The target is an SRPBCC domain-containing protein from a Bacteroidota bacterium. The site we are looking at combines a helical face with a neighbouring loop and aromatic residues on nearby strands.

Here is the target sequence: MASNFTYKRSIAINAPLIKVWRILTDPASIKKIYFDMDWKTDWKKGSPIIFSGDYDHQYFEDKGNILDIEKEKFILFNYYNPDSGKKDIPENYTVMRFELEANKNETIFTVFQYGFANEQAFETVTTKWNFVLLTAKEMAEKLI

And here is our starting nanobody: EVQLVESGGGLVQAGGSLRLSCVASGIDVSKAVLAWYRQPPGNERDWVATIYGSRTAYADSVKGRFTVSRDNAKNTLYLQMNSLEPEDTATYYCWDFRTEIWGQGTLVTVSS

The two are predicted to dock like this:
Amino acid sequence: MASNFTYKRSIAINAPLIKVWRILTDPASIKKIYFDMDWKTDWKKGSPIIFSGDYDHQYFEDKGNILDIEKEKFILFNYYNPDSGKKDIPENYTVMRFELEANKNETIFTVFQYGFANEQAFETVTTKWNFVLLTAKEMAEKLI
Amino acid sequence: EVQLVESGGGLVQAGGSLRLSCVASGIDVSKAVLAWYRQPPGNERDWVATIYGSRTAYADSVKGRFTVSRDNAKNTLYLQMNSLEPEDTATYYCWDFRTEIWGQGTLVTVSS
């Protein structure tokens, strides 16, 4: 069962909390971090979030909800791909949490993910977040 | 339907080189987020490299020795592996981020 798989990765970013938060919530920054995908949401607890883009000339639209959020501290949200063949019920959503913590002049950005359908889905999560984490760090530190 | 087919694996002496290929169909490699993974015998799959547009990223263990690239005309992803070490022995897979489809894998064995 996927219930035993929880991903956790932290990275130190040489930038203040407010800048890292802005990078993680700004549409233009999100597009660069998340492989040219658009994230549409008002960033309020209980609100929907839509993840969309074009892949091989086909528009896709994945969905989720902001489960909980506190400015400059964390975002808890879930994710569901309508093209997955699974029913649109909470058990078929994966859950993500972004956390920010100040440590002296740095921000510690931590990503959690759980609710994986199977071990194969968990095995690939490192690739998805490794690139995201590095890109967010580079943008917040003004390296790209 | 998306398909990924790896080839180019084989037996090579330590210090040698190999080039792996991953031929894609059903997706456009020029716009895809594609990765190489490897699974050493008896171990879990490990990330090796990712390519997206002009951007590439590598696992620390292969950085400087492996190069990921693509040929858009052939819709093919490559992994150039140089200075091979016995710990590089694994089945190598290509993987597509959006569809989460894996290839069947190609075995690389590095002998001392």

Nobody has measured binding here: every structure and effect you will see is a computed prediction. Numbering runs sequentially along each chain, without an antibody scheme.

At the outset, the nanobody's framework lies against target Thr124 and Thr127. Its second binding loop, CDR2, reaches target Phe35 and Phe131, while CDR3 stretches from the helix to target Tyr55 and Phe60. This design is our first lead.

## Candidate 1

We begin with glycine in place of Ile27 and lysine in place of Arg55. Predicted affinity decreases. In the current lead, Ile27 of CDR1 only grazes the target, whereas Arg55 of CDR2 rests on target Phe131 and hydrogen-bonds to Thr135. Lysine keeps the charge but may miss that bond, and glycine may loosen CDR1. The candidate cannot be placed reliably, so its new contacts are unknown.

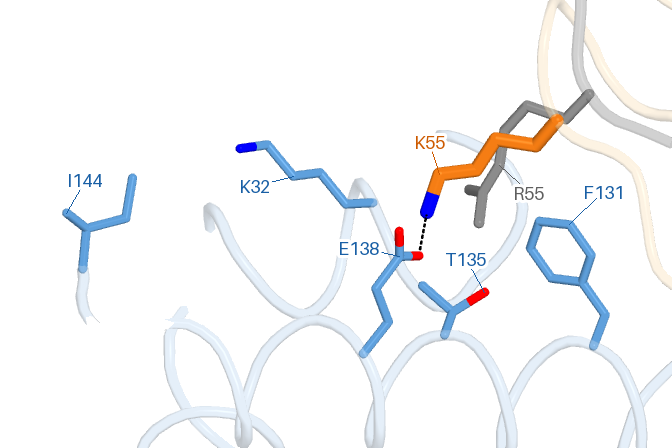
Lysine (new, orange) in place of Arg55 (old, gray), with target residues including Phe131 and Thr135 in blue. The close-ups each come from a single predicted structure, whose polar contacts are dashed; the discussion ignores those that don't recur across predictions.

## Candidate 2

Aspartate in place of Arg98 is expected to reduce affinity sharply. This CDR3 arginine lies against target Tyr55 and Phe60 and forms a salt bridge with Asp62. No dependable pose emerges, but a short acid would plausibly cover less of those rings and repel Asp62.

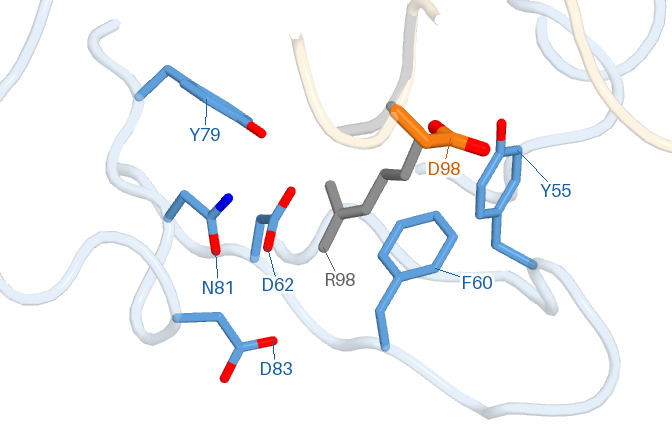
Aspartate in place of Arg98, overlaid on the lead's pose near target Tyr55, Phe60 and Asp62.

## Candidate 3

With methionine in place of Ala32 and tryptophan in place of Glu100, the modelled interaction gets weaker. Ala32 in CDR1 touches target Tyr55, and Glu100 in CDR3 has no consistent partner. Added bulk may crowd the interface, though the new arrangement is uncertain and we cannot blame either mutation alone.

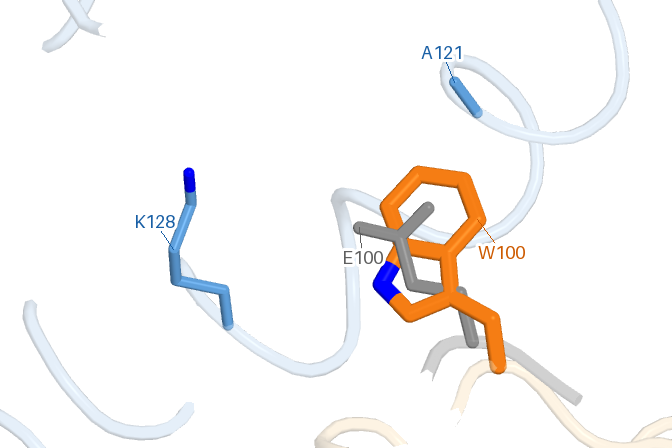
Tryptophan in place of Glu100, with target Ala121 and Lys128.

## Candidate 4

Now take asparagine in place of Arg55, by itself. Predicted affinity falls, and no clear binding geometry appears. The shorter amide may give up arginine's contacts with target Phe131 and Thr135, with no other mutation to compensate.

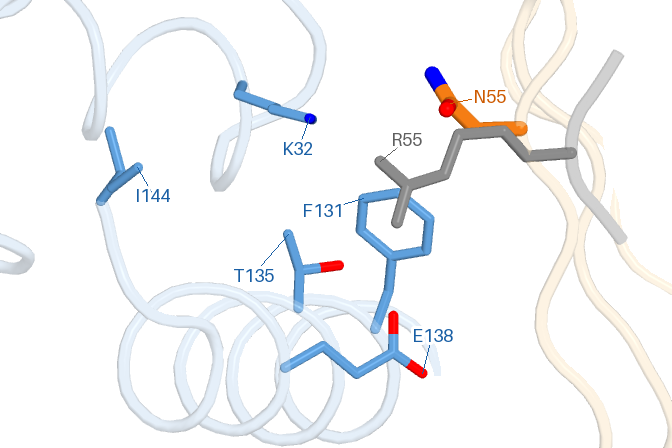
Asparagine in place of Arg55, near target Phe131, Thr135 and Glu138.

## Candidate 5

Isoleucine in place of Ala57, together with glutamate in place of Arg98, makes the modelled interaction much weaker. Ala57 in CDR2 sits against target Phe131, where isoleucine might fit poorly. The new contacts are unresolved, but we again have an acid where arginine paired with target Asp62, so repulsion is a reasonable suspect.

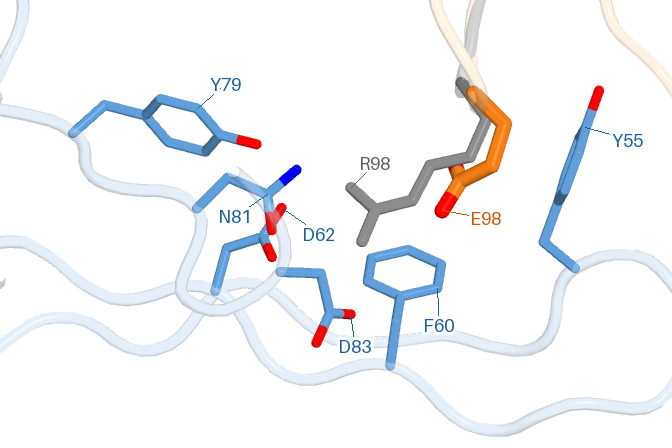
Glutamate in place of Arg98, overlaid on the lead's pose near target Phe60, Asp62 and Asp83.

## Candidate 6

Next come threonine in place of Ile27 and tyrosine in place of Arg55. Predicted affinity drops steeply. Ile27 merely brushes target Tyr55 and Asp56, so we might suspect the rigid ring replacing a flexible arginine beside target Phe131. With paired mutations and no trustworthy pose, that remains a guess.

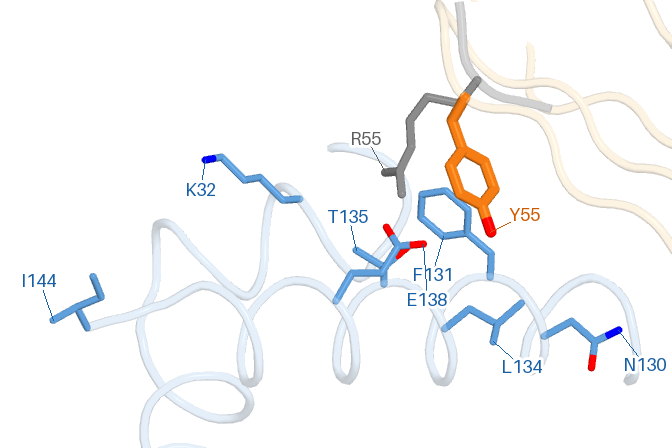
Tyrosine in place of Arg55, near target Phe131, Leu134 and Thr135.

## Candidate 7

Tryptophan in place of Asp96 is expected to reduce affinity. In CDR3, Asp96 touches target Tyr55 and hydrogen-bonds to it. We cannot tell where the tryptophan settles, but its side chain is much larger and lacks aspartate's acceptor oxygens, so it may not suit this spot.

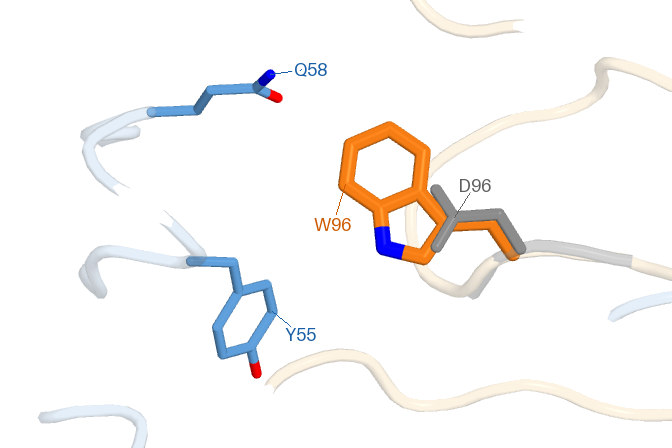
Tryptophan in place of Asp96, with target Tyr55 and Gln58.

## Candidate 8

Put histidine in place of both Tyr52 and Arg98, and the modelled interaction gets far weaker. Tyr52 in CDR2 leans on target Phe35 and hydrogen-bonds to its backbone. Histidine is shorter than either original residue and mostly neutral, so it could lose both that bond and the salt bridge to target Asp62. The pose is too uncertain to check.

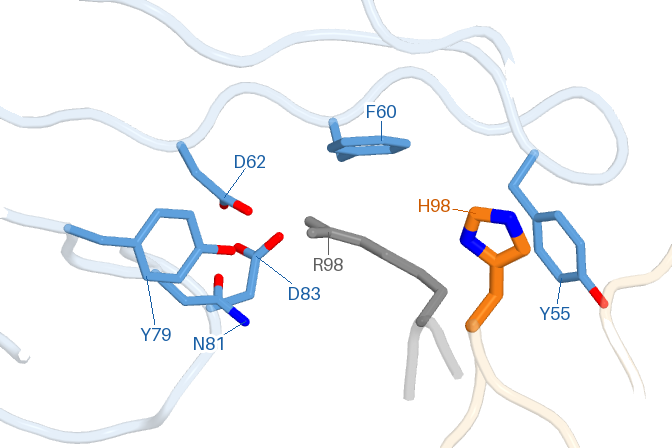
Histidine in place of Arg98, near target Tyr55, Phe60 and Asp62.

## Candidate 9

Tyrosine in place of Trp95 and threonine in place of Glu100 bring a large decrease in predicted affinity. Trp95 in CDR3 spreads across target Thr124, Thr127 and Lys128, while binder Glu100 makes no lasting contact. A smaller ring may cover the helix less well, although we have neither a reliable structure nor a separate test.

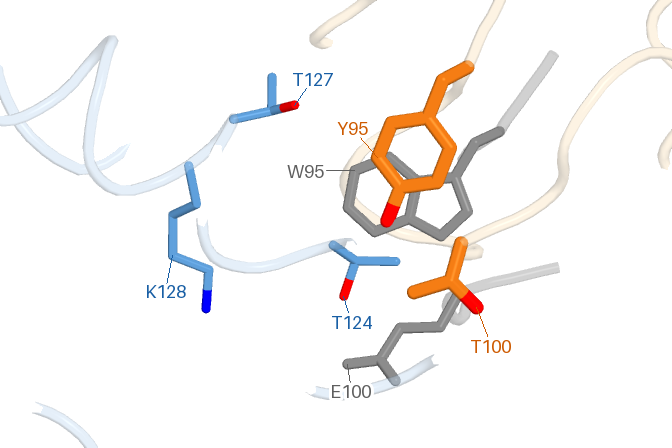
Tyrosine in place of Trp95 and threonine in place of Glu100, with target Thr124, Thr127 and Lys128.

## Candidate 10

Asparagine in place of Thr99 is expected to enhance affinity greatly. Both versions of this CDR3 residue only skim target Tyr55, so the local contacts do not explain it.

Elsewhere, binder Asp28 and Lys31 now meet target His57, with Asp28 forming a hydrogen bond. Binder Glu44 no longer sits near the like-charged target Glu119, while binder Trp47 and Phe97 lose contact with target Thr127 and Phe35, respectively. Perhaps asparagine's different backbone preferences let the nanobody reseat itself. This becomes the current lead.

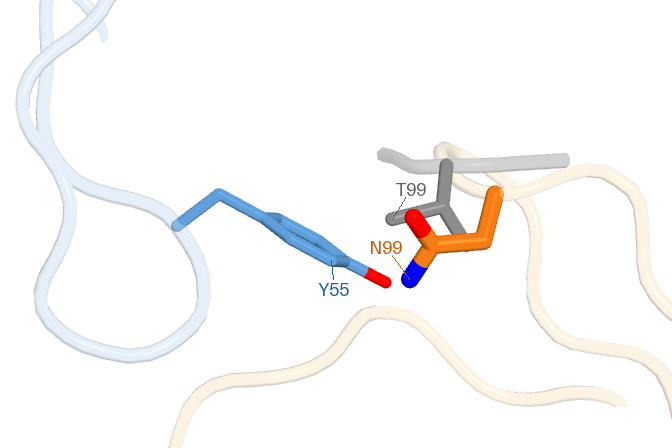
Asparagine in place of Thr99, beside target Tyr55.

## Candidate 11

With phenylalanine in place of Arg55 and glutamate in place of Phe97, predicted affinity decreases sharply. In the current lead, Arg55 contacts target Phe131 and Thr135 and forms a salt bridge with Glu138, while Phe97 in CDR3 lies on target Thr127 and Lys128. The candidate has no settled pose. A ring may fit badly at position 55, or burying a charge at 97 may be costly.

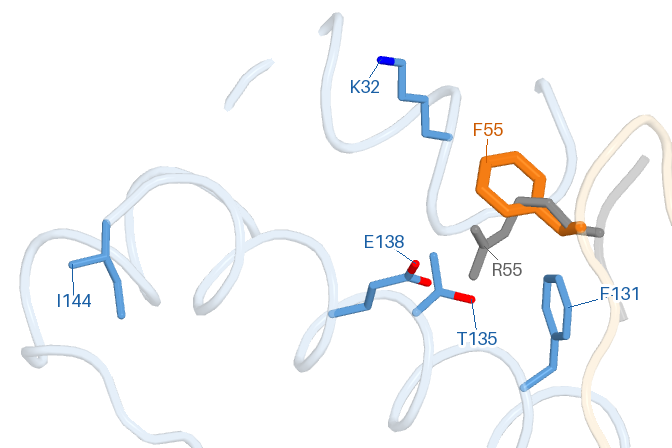
Phenylalanine in place of Arg55, near target Phe131, Thr135 and Glu138.

## Candidate 12

With serine in place of Arg55 and methionine in place of Phe97, the modelled interaction gets stronger. Serine still touches target Phe131 but surrenders the bonds to Thr135 and Glu138. Methionine keeps target Thr127 and Lys128 and also reaches Phe35. New backbone hydrogen bonds link binder Lys31 to target Asp56, and binder Arg98 to target Tyr55.

A flexible, nonpolar methionine may fit well enough to offset the losses, but we cannot divide the credit. Both mutations join Asn99 in the current lead.

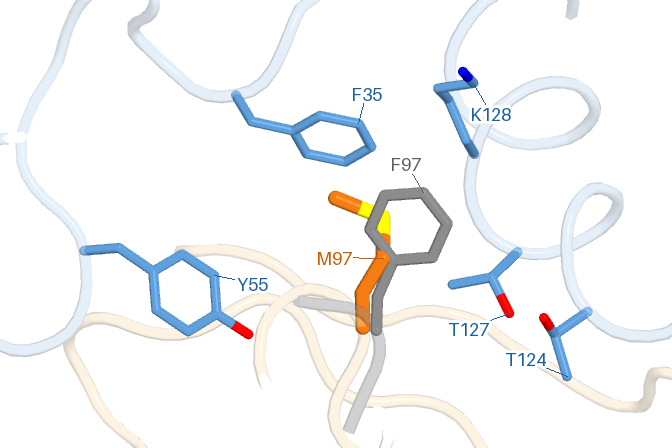
Methionine in place of Phe97, among target Phe35, Thr127 and Lys128.

## Candidate 13

Now consider valine in place of Ala57 and tryptophan in place of Arg98. Predicted affinity increases. Valine retains target Phe131 and adds Leu134. Tryptophan stays against target Tyr55 and Phe60, though arginine's salt bridges to Asp62 and Asp83 and hydrogen bonds to Asn81 and Tyr55 disappear.

Binder Arg45 gains a salt bridge to target Glu123, and binder Asn99 a hydrogen bond to target Tyr55, while CDR1 loses some contacts with target Asp56 and His57. Better nonpolar packing may outweigh the lost polar bonds. We carry the pair forward in the current lead.

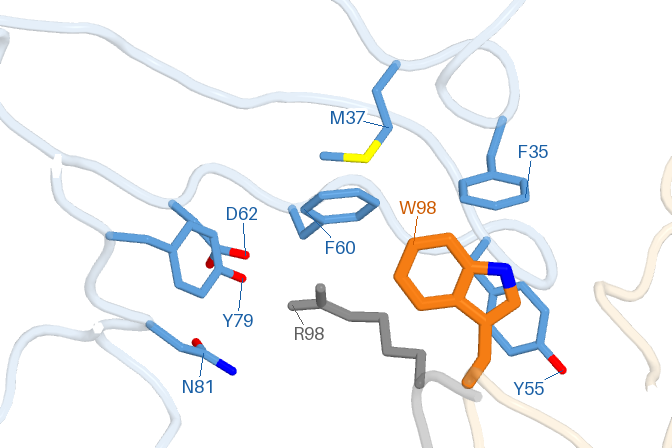
Tryptophan in place of Arg98, near target Tyr55, Phe60 and Asp62.

## Candidate 14

Leucine in place of Val57 and valine in place of Trp98 are expected to reduce affinity severely. Lacking a credible pose, we can only infer why: leucine may be too long beside target Phe131 and Leu134, or valine too small to span target Tyr55 and Phe60.

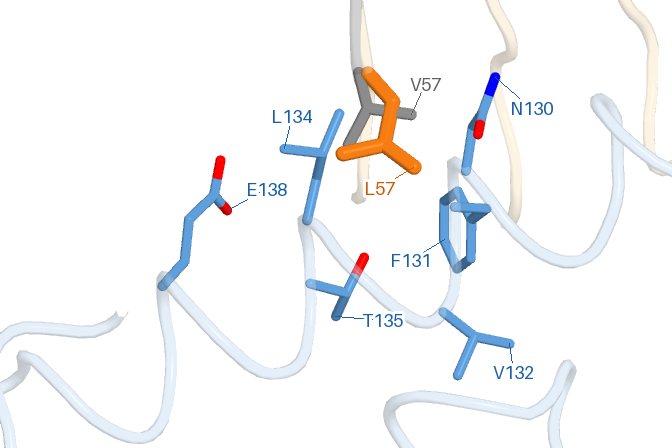
Leucine in place of Val57, overlaid on the lead's pose near target Phe131 and Leu134.

## Candidate 15

Here we have glutamine in place of Thr50 and arginine in place of Tyr52, and the modelled interaction gets much weaker. In the current lead, both CDR2 residues touch target Phe131. Thr50 also hydrogen-bonds to the backbone of target Thr127, and Tyr52 to target Asp36 and the Phe35 backbone. The replacements cannot be located with confidence, but longer, more flexible side chains probably disturb this close fit.

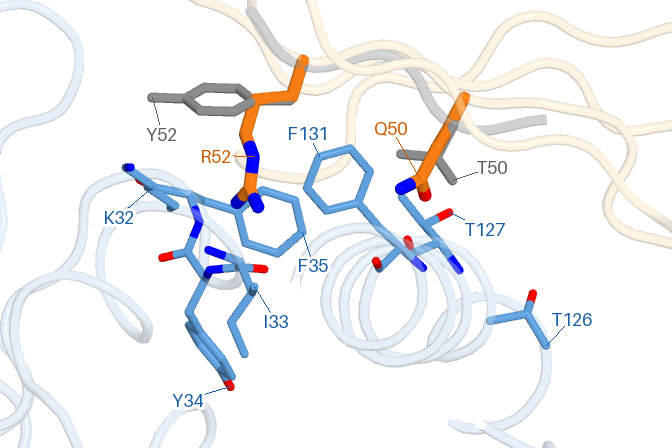
Glutamine in place of Thr50 and arginine in place of Tyr52, overlaid on the lead's pose near target Phe35, Thr127 and Phe131.

## Candidate 16

Tyrosine in place of Asp96 lowers predicted affinity a great deal. In the current lead, Asp96 only grazes target Tyr55, and tyrosine makes similarly faint contact with target Asp56. These contacts do not account for the loss; perhaps aspartate helps shape CDR3.

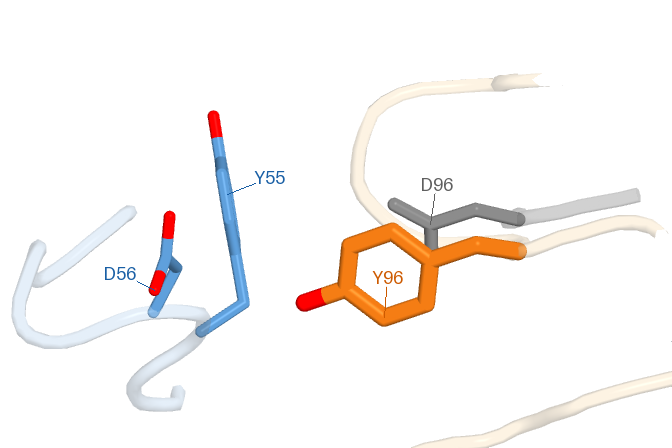
Tyrosine in place of Asp96, with target Tyr55 and Asp56.

## What this target wants

Our best design is candidate 13, with predicted affinity far above the start. It carries Ser55, Val57, Met97, Trp98 and Asn99.

Here is its sequence: EVQLVESGGGLVQAGGSLRLSCVASGIDVSKAVLAWYRQPPGNERDWVATIYGSSTVYADSVKGRFTVSRDNAKNTLYLQMNSLEPEDTATYYCWDMWNEIWGQGTLVTVSS

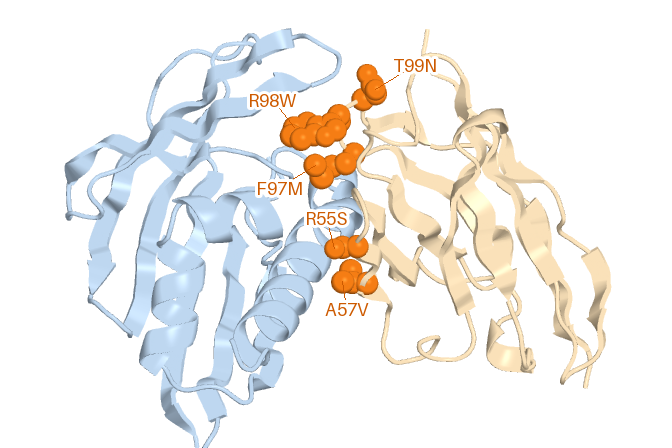
The whole final complex, with the target pale blue, the binder pale orange and the mutated side chains as orange spheres.

Along the target helix, the predictions favor keeping binder Trp95 and Thr50 against target Thr127, supported by framework Tyr37, Arg45, Trp47 and Trp102. Around target Phe35, they favor binder Tyr52, which both packs and hydrogen-bonds, and a nonpolar Met97. Beside target Phe131, a small Ser55 and a compact, hydrophobic Val57 do well. Target Tyr55 and Phe60 appear to prefer a long or broad side chain at binder position 98, not necessarily a charged one, with Asn99 next door. Only that asparagine shows its benefit alone; the other retained mutations arrive in pairs.

On the binder, the predictions argue against acids at 98, large aromatics at 96 and asparagine at 55. More tentatively, because the evidence comes from paired mutations, they disfavor rings at 55, side chains larger than valine at 57, an acid at 97, and histidine or valine at 98. Overall, they favor well-fitted packing on the target's aromatic residues, even when it costs a salt bridge.